# Side-chain substitutions in a minibinder against PncC

The target is PncC, a nicotinamide-nucleotide amidohydrolase from Pseudomonadota. Its binding site is a largely helical surface, bordered by strands and loops, with a mix of nonpolar, polar and charged side chains.

Target sequence: MLKRQWMLTTAESCTGGMIAAACTDLAGSSAWFERGFVTYSNEAKSDMLGVPAELIATHGAVSEPVARAMASGALQNSGAQVALSVTGIAGPSGGSPDKPVGTVWFGWATPNGVWSDMQRFDGDRAAVRAATVHHSITRLMELLSPPI

Starting sequence of the 94-residue minibinder: HKKKGEKLTEKLFKEFEKEAKDAGIKEALRLMWKYMKIAVENNVPRKVGEKFAEKQTKVVKAKLTPEDPPEEFVLNLMITAFRLGQVEKEIRNQ

The two are predicted to dock like this:
């Protein structure tokens, strides 16, 4: 029986690669981290991850459907078995009444499913970005469970 | 003088080990994260927390099946989450 491979891939927008950096901070991180995508533009989300352009046009880049599509796309375009995604508004500008500064959508994907949630973080750009990195990883820990 | 962090994590490990003894893998992972969060809250030094994660992971290893995340994935995830928790706490408290 072949050993099951568990590798992590990341799809980042507002964090600019900070999650990938955190995941590779430890020596020996190649045992768990496969690759990271930094899809800072809407075109990059489509080109690199296959996120449909109409999905972005309909819901905006900072949205549940896009976060889920980013995670699924990262999984499909990598050698990983676990993917996470973040798309949000770190500020100080870019917010709106429906999506204020600090709004971040998260996605997680495995071959068995896709999960998502949304957070509204307080603080400045650095605080929002740091909280985003923290939530993406700690929520992954909480969502991972043995397959059925 | 023993370091406060080492004394705390020694106590937490005994509690973890007792609770995890008869726990299934999902509960064992939840317990592991529970105790790592307490280490963050008590400002346990980075290297002490990493050793704490290593000790807990060895207990969890005995419960892993081929369908579960391998030991190396669990350890890397837990240490990364611990370090990020410390950073987030520092930024939040500024």
């Amino acid at each position: 029986m072949l050993k099951r491979q568990w590798m992590l891939t990341t799809a980042e927008s507002c964090t600019g690669g900070m999650i990938a950096a955190a995941c590779t901070d430890l020596a020996g991180s190649s045992a768990w981290f496969e690759r990271g995508f930094v899809t800072y533009s809407n075109e990059a989300k489509s080109d690199m991850l296959g996120v449909p352009a109409e999905l972005i046009a309909t819901h905006g880049a900072v949205s549940e459907p896009v976060a889920r599509a980013m995670a699924s796309g990262a999984l499909q375009n990598s050698g990983a078995q676990v993917a996470l995604s973040v798309t949000g508004i770190a500020g100080p500008s870019g917010g709106s009444p429906d999506k204020p500064v600090g709004t971040v959508w998260f996605g997680w994907a495995t071959p068995n499913g896709v999960w998502s949630d949304m957070q509204r973080f307080d603080g400045d750009r650095a605080a929002v970005r740091a909280a985003t990195v923290h939530h993406s990883i700690t929520r992954l820990m909480e969502l991972l469970s043995p397959p059925i | 003088h023993k370091k406060k962090g080492e004394k705390l994590t020694e106590k937490l490990f005994k509690e973890f080990e007792k609770e995890a003894k008869d726990a299934g893998i999902k509960e064992a992972l939840r317990l592991m994260w529970k105790y790592m969060k307490i280490a963050v809250e008590n400002n346990v030094p980075r290297k002490v927390g990493e050793k704490f994660a290593e000790k807990q992971t060895k207990v969890v290893k005995a419960k892993l099946t081929p369908e579960d995340p391998p030991e190396e994935f669990v350890l890397n995830l837990m240490i990364t989450a611990f370090r990020l928790g410390q950073v987030e706490k520092e930024i939040r408290n500024q």

The binder meets this surface mainly through helix 4, with further contacts from helix 2. All structures here are computed, so every effect on binding is a prediction and not a measurement. Each round alters the parent sequence, meaning the best design so far, and is compared with it. Target residues are always identified as such, and all others belong to the binder.

## The middle of helix 4

Round 1 puts tyrosine in place of Leu84, which rests against the target's Ala22, Val133, His134 and Ile137. Computed binding goes up, and this variant becomes the parent sequence. Tyr84 trades the target's Ile137 for its Ala130, which Glu88 and Ile91 now also reach, and Glu67 forms a salt bridge with target Arg4. The larger ring probably covers this helical surface more fully.

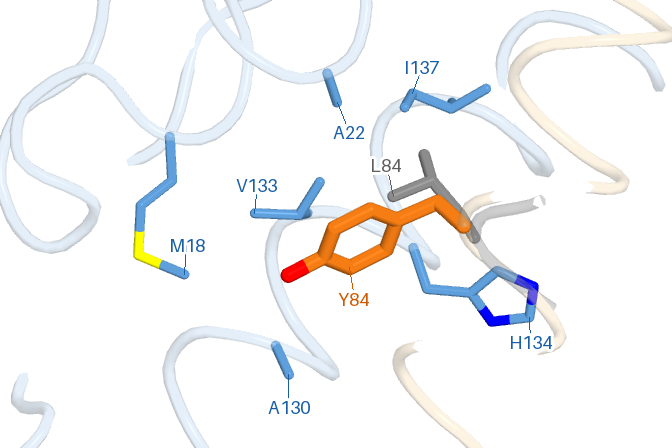
Tyrosine (orange) in place of Leu84 (gray), with target residues in blue, including Ala22, Ala130, Val133 and His134. Here and below, any dashes link polar atoms that lie close in one sampled model; the discussion ignores those that don't recur across predictions.

Round 2 puts phenylalanine in place of Ile79 and tyrosine in place of Arg83. Both original residues touch target Leu26, and Arg83 forms a salt bridge with target Asp25. The result is a large predicted loss. Phe79 only grazes that leucine, and Tyr83 finds no lasting partner. Losing the charge pair is a plausible cause, though the two substitutions cannot be separated.

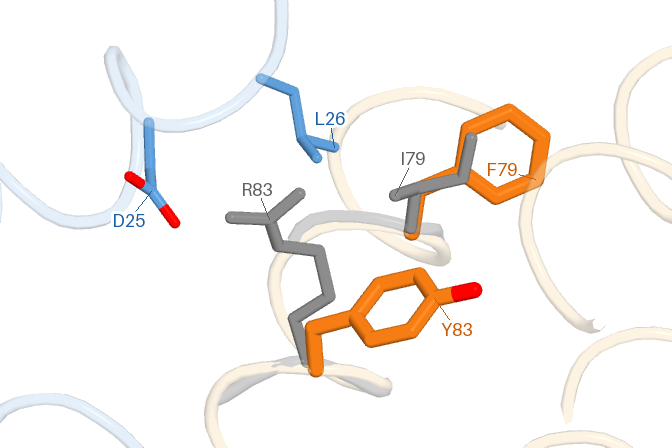
Phenylalanine in place of Ile79 and tyrosine in place of Arg83, with target Asp25 and Leu26.

Round 3 tries methionine in place of Leu77, which contacts the target's Trp32, Leu140 and Met141, and alanine in place of Thr80, which contacts its Ala22, Trp32 and Ile137. Predicted affinity is lower. Met77 keeps the leucine's partners and adds target Ile137, but Ala80 hardly reaches the surface, suggesting that the shorter side chain leaves a gap.

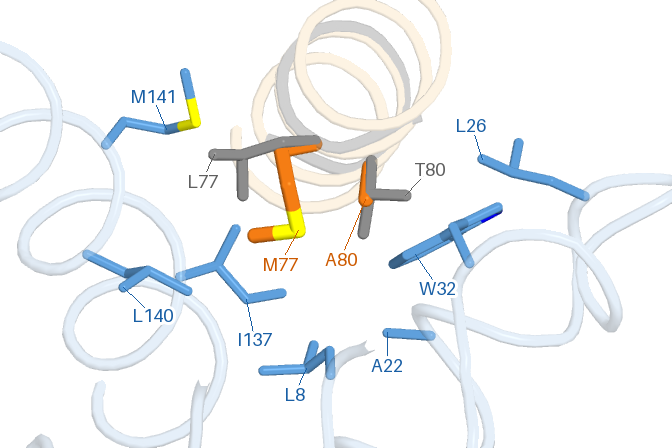
Methionine in place of Leu77 and alanine in place of Thr80, with target Ala22, Trp32, Ile137 and Met141.

## Helix 4 and its neighboring loop and helix

Round 4 introduces tryptophan in place of Pro66, a loop residue that brushes target Arg4, and tyrosine in place of Met78, which lies against target Met141. Computed binding goes down sharply. Trp66 reaches target Leu2 and Tyr78 keeps the methionine contact, but the Glu67 salt bridge disappears. Removing proline may unsettle the loop, or the rigid tyrosine may fit poorly.

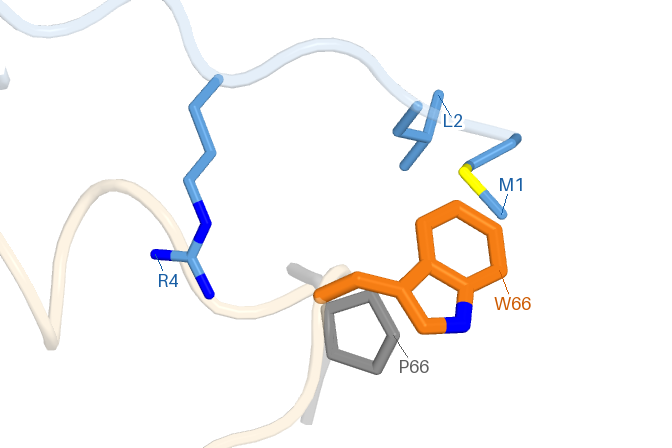
Tryptophan in place of Pro66, with the old binder laid onto the new pose beside target Met1, Leu2 and Arg4.

In round 5, lysine goes in place of Glu67, the partner of target Arg4, and phenylalanine in place of Thr80, which sits against target Ala22, Trp32 and Ile137. This variant is predicted to bind far worse. Lys67 makes no steady contact. Phe80 adds the target's Cys23 and Leu26, while Ile79 loses that leucine and Tyr84 loses target Ala130. The ring may crowd its neighbors, and the charge reversal may add repulsion.

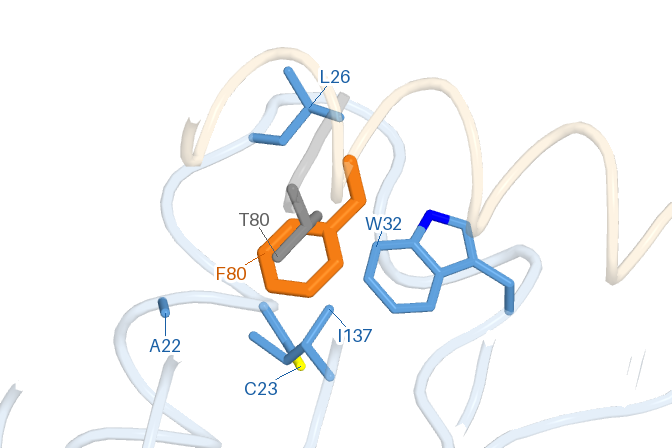
Phenylalanine in place of Thr80, among target Ala22, Cys23, Leu26, Trp32 and Ile137.

Round 6 combines lysine in place of Arg30, which skims target Ser145 from helix 2, with leucine in place of Pro70, which touches target Lys3 and Trp6. Predicted affinity is higher, and both substitutions join Tyr84 in the parent sequence. Lys30 meets target Ile148, Leu70 spans target Trp6 and Leu144, and Val74 settles against target Leu144 and Ser145. Fuller nonpolar packing near the start of helix 4 is a likely reason, although neither substitution is tested alone.

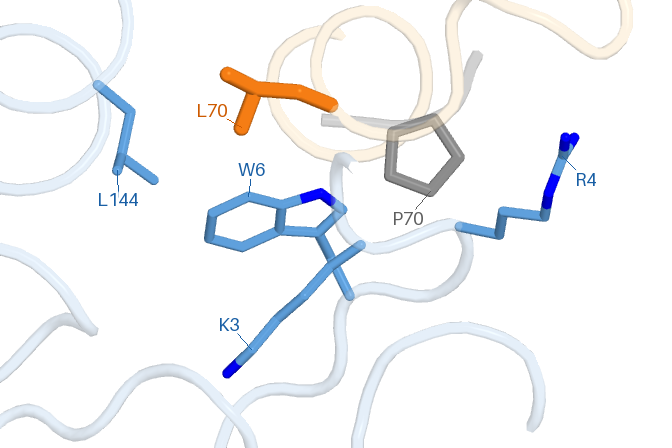
Leucine in place of Pro70, with target Lys3, Arg4, Trp6 and Leu144.

## Helix 4 against the target's helices

Round 7 puts histidine in place of Leu77, now against target Ile137, Leu140 and Met141, and glycine in place of Arg92, which touches target Ala127 and hydrogen-bonds to the backbone of target Asp122. The pair is predicted to destabilize the complex greatly. The binder shifts position, and Gly92 has no stable contact. His77 keeps its neighbors and hydrogen-bonds to the backbone of target Ile137. A polar ring in a nonpolar patch and the missing arginine could both contribute.

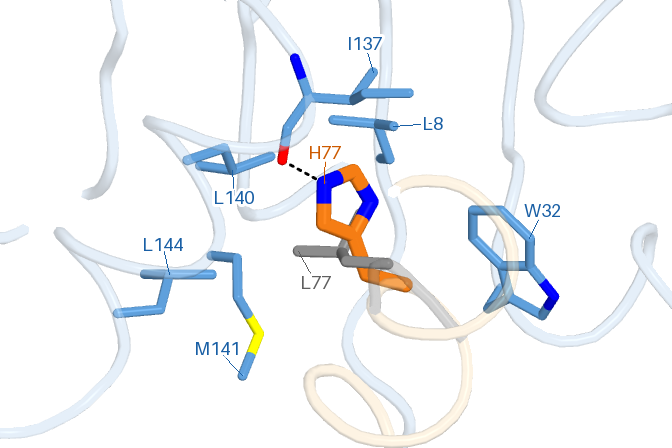
Histidine in place of Leu77, with target Trp32, Ile137, Leu140 and Met141.

Round 8 sets glycine in place of Ala81, which touches target Thr138, and isoleucine in place of Arg83, the salt-bridge partner of target Asp25. Computed binding goes down. The Gly81 backbone hydrogen-bonds to target His134, and Ile83 leans on target Leu26. As in round 2, the lost salt bridge may matter, and glycine also tends to weaken helices.

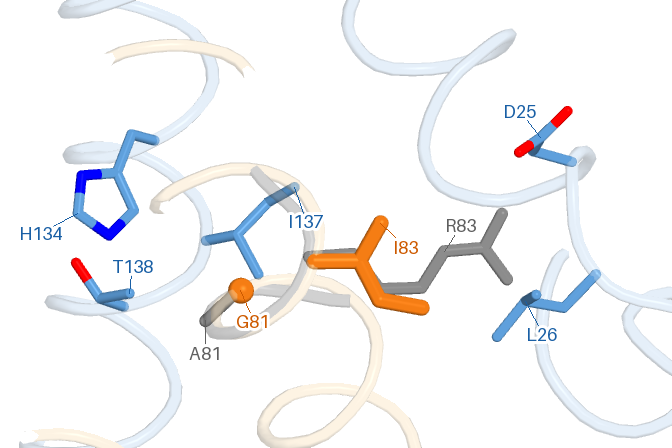
Glycine in place of Ala81 and isoleucine in place of Arg83, with target Asp25, Leu26, His134 and Thr138.

Round 9 makes a single substitution facing target Thr138, asparagine in place of Ala81. The predicted loss is large. Asn81 hydrogen-bonds to the target's His134 and Thr138 and touches its Ile137 and Met141, yet Lys30, Val74 and Thr80 each give up packing. The helices probably sit too close here for a larger polar group, even one that finds hydrogen-bond partners.

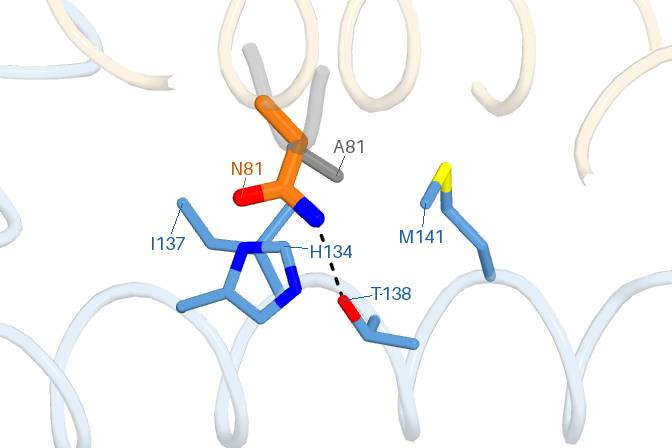
Asparagine in place of Ala81, with target His134, Ile137, Thr138 and Met141.

Round 10 pairs valine in place of Asn76, which contacts target Trp32, with arginine in place of Met78, which contacts target Met141. The variant is predicted to bind worse. Both contacts persist and Arg78 adds a hydrogen bond to target Ser145, while Pro69 leaves target Trp6. These changes do not show which substitution is responsible.

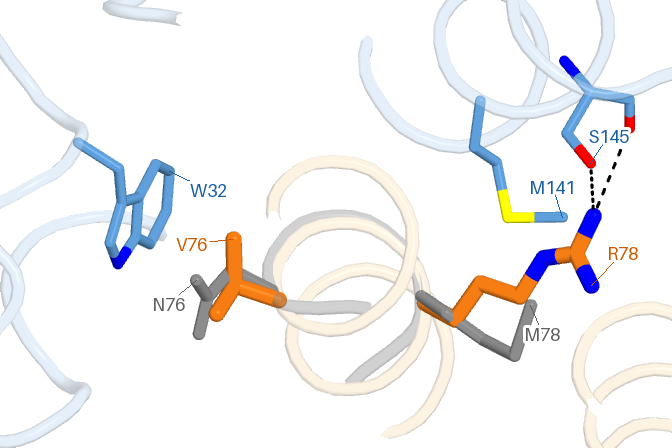
Valine in place of Asn76 and arginine in place of Met78, with target Trp32, Met141 and Ser145.

Round 11 tests arginine in place of Met78 alone, beside target Met141. Predicted affinity is again lower, so this substitution could account for round 10. Arg78 stays on that methionine and hydrogen-bonds to the side chain and backbone of target Ser145, but Leu77 loses target Ile137 and Glu88 loses its hydrogen bond to target His134. The new bonds may not repay the cost of fitting a bulkier, charged group here.

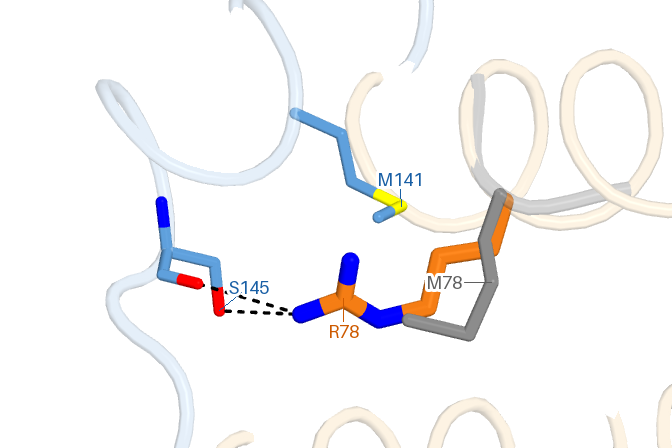
Arginine in place of Met78, with target Met141 and Ser145.

Round 12 puts aspartate in place of Glu88, which lies on the target's Ala130 and Ala131 and hydrogen-bonds to its His134. Computed binding is about the same, and Glu88 stays. Asp88 touches the target's Ala131 and His134 and hydrogen-bonds to that alanine's backbone, so the shorter acid seems to find a comparable arrangement.

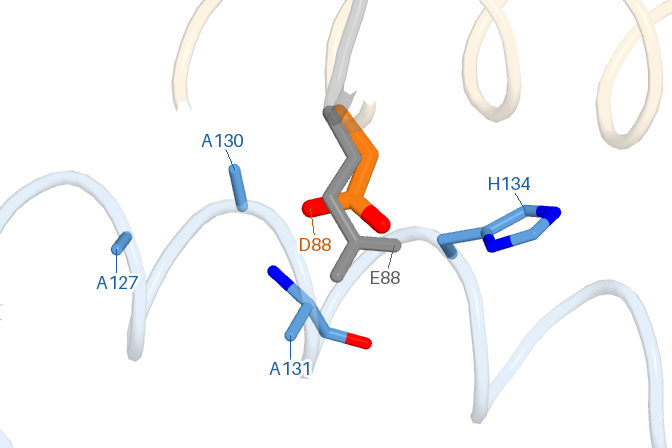
Aspartate in place of Glu88, with target Ala127, Ala130, Ala131 and His134.

## Helix 2 and the first half of helix 4

Round 13 restores arginine in place of Lys30, which touches target Ile148, and puts alanine in place of Pro69, which rests on target Arg4 and Trp6. Predicted affinity holds level, and the parent sequence is kept. Arg30 has no steady partner and Ala69 makes only glancing contact. This hints that the gain in round 6 owes more to Leu70 than to Lys30.

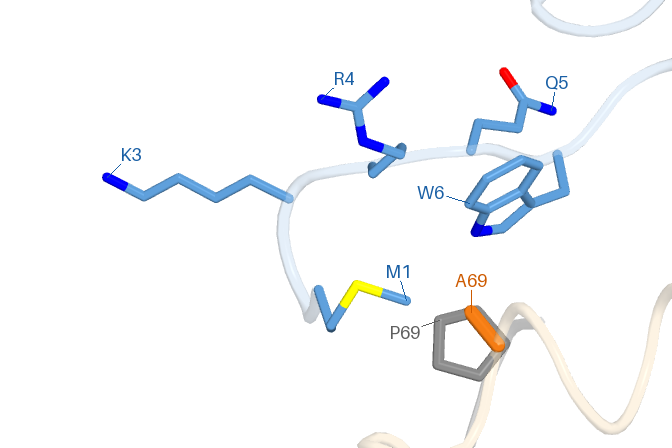
Alanine in place of Pro69, with target Lys3, Arg4, Gln5 and Trp6.

Round 14 has alanine in place of Lys30, next to target Ile148, and isoleucine in place of Leu70, between target Trp6 and Leu144. There is no clear predicted gain or loss, and neither is carried forward. Both new residues keep those partners, which suggests that either branched nonpolar side chain serves at position 70.

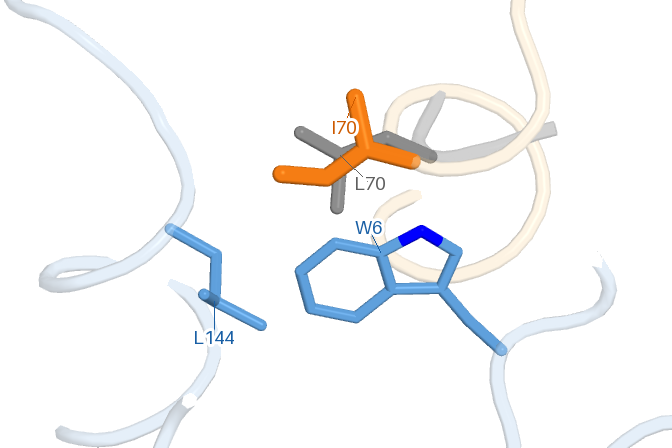
Isoleucine in place of Leu70, with target Trp6 and Leu144.

Round 15 tries tryptophan in place of Pro69, against target Arg4 and Trp6. The variant is predicted to bind about as well as the parent sequence, which stands. Trp69 touches the same residues, while Leu70 loses target Leu144 and Leu77 loses target Ile137. Whatever the ring adds may be offset elsewhere.

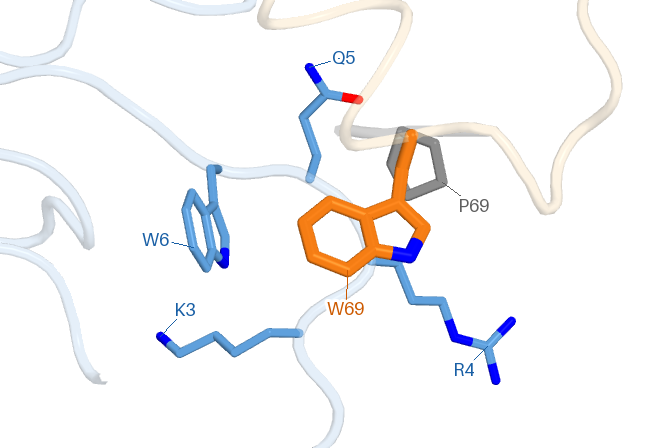
Tryptophan in place of Pro69, with target Lys3, Arg4, Gln5 and Trp6.

Round 16 puts aspartate in place of both Glu27, which grazes target Ile148, and Pro69, on target Arg4 and Trp6. Computed binding scarcely moves, and neither substitution is kept. Asp27 remains marginal. Asp69 touches only the arginine and forms no salt bridge, a reminder that nearby opposite charges need not pair.

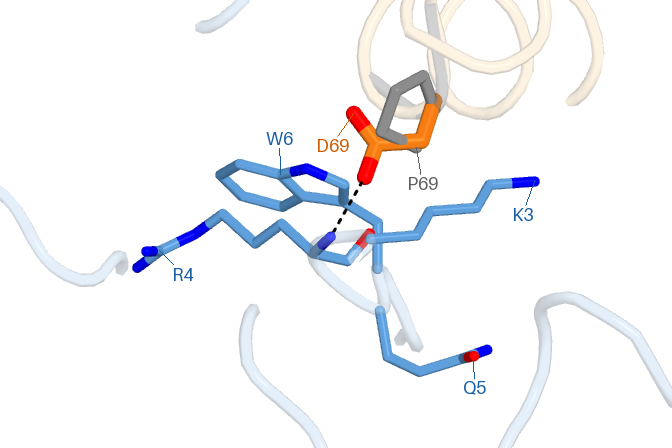
Aspartate in place of Pro69, with target Lys3, Arg4, Gln5 and Trp6.

Round 17 combines tryptophan in place of Pro69, beside target Arg4 and Trp6, with isoleucine in place of Leu77, on target Ile137, Leu140 and Met141. Predicted affinity is essentially unchanged, and the parent sequence remains. Trp69 keeps the proline's partners, and Ile77 exchanges the target's Ile137 for its Trp32. The patch appears to accept another nonpolar side chain of leucine's size.

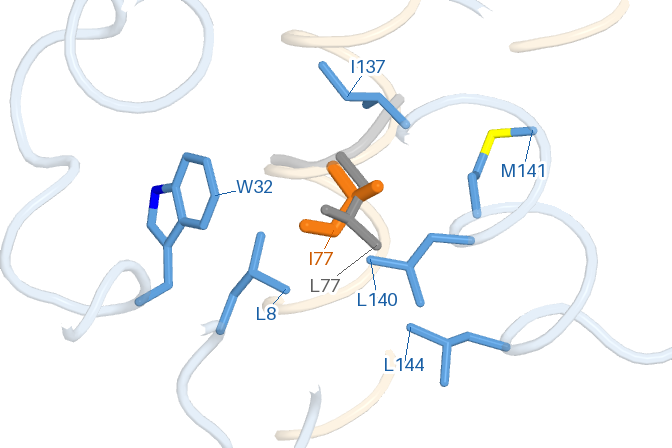
Isoleucine in place of Leu77, with target Trp32, Ile137, Leu140 and Met141.

Round 18 sets lysine in place of Glu27, at the fringe of target Ile148, and threonine in place of Ile79, which touches target Leu26. The complex is predicted to be about as stable, and the pair is not adopted. Neither new residue holds a steady contact, so the original contacts probably contribute little.

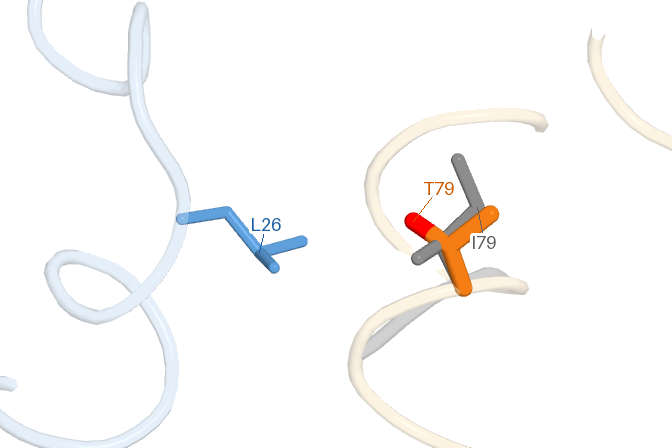
Threonine in place of Ile79, with target Leu26.

## The interface as a whole

The best design is the parent sequence from round 6, carrying Lys30, Leu70 and Tyr84. It is predicted to bind far better than the start, and its interface is modeled with confidence.

Final sequence: HKKKGEKLTEKLFKEFEKEAKDAGIKEALKLMWKYMKIAVENNVPRKVGEKFAEKQTKVVKAKLTPEDPLEEFVLNLMITAFRYGQVEKEIRNQ

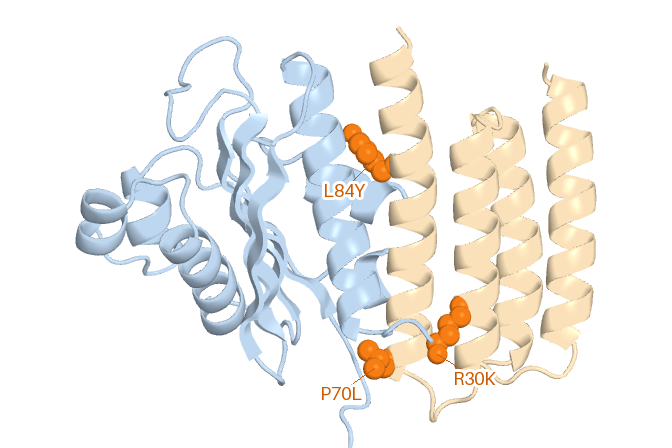
The final complex, with the target pale blue, the binder pale orange and side chains that differ from the start as orange spheres.

The predictions favor a helix with a closely fitted, mostly nonpolar face. Tyrosine at position 84, over the target's Ala22, Ala130 and Val133, is the only substitution to give a predicted gain alone. Leucine or isoleucine suits position 70, by target Trp6 and Leu144, and position 77, by target Leu140 and Met141. Phe73 sits in a nonpolar cluster that includes target Trp6 and Trp32, and Trp33 covers target Thr138 and Met141, though neither binder position is varied.

Around this face, the predictions favor keeping methionine at 78, a modestly sized threonine at 80 and a small alanine at 81. They also favor arginine at 83, opposite target Asp25, and possibly at 92, although the evidence for 80, 83 and 92 comes from paired substitutions. Either acid serves at 88, and positions 27, 30 and 69 tolerate varied side chains.

The clearest things to avoid are arginine at 78 and asparagine at 81, with histidine at 77 and aromatic rings at 78 or 80 also suspect. On this surface, an added hydrogen bond or contact is not expected to help when it disturbs the packing around it.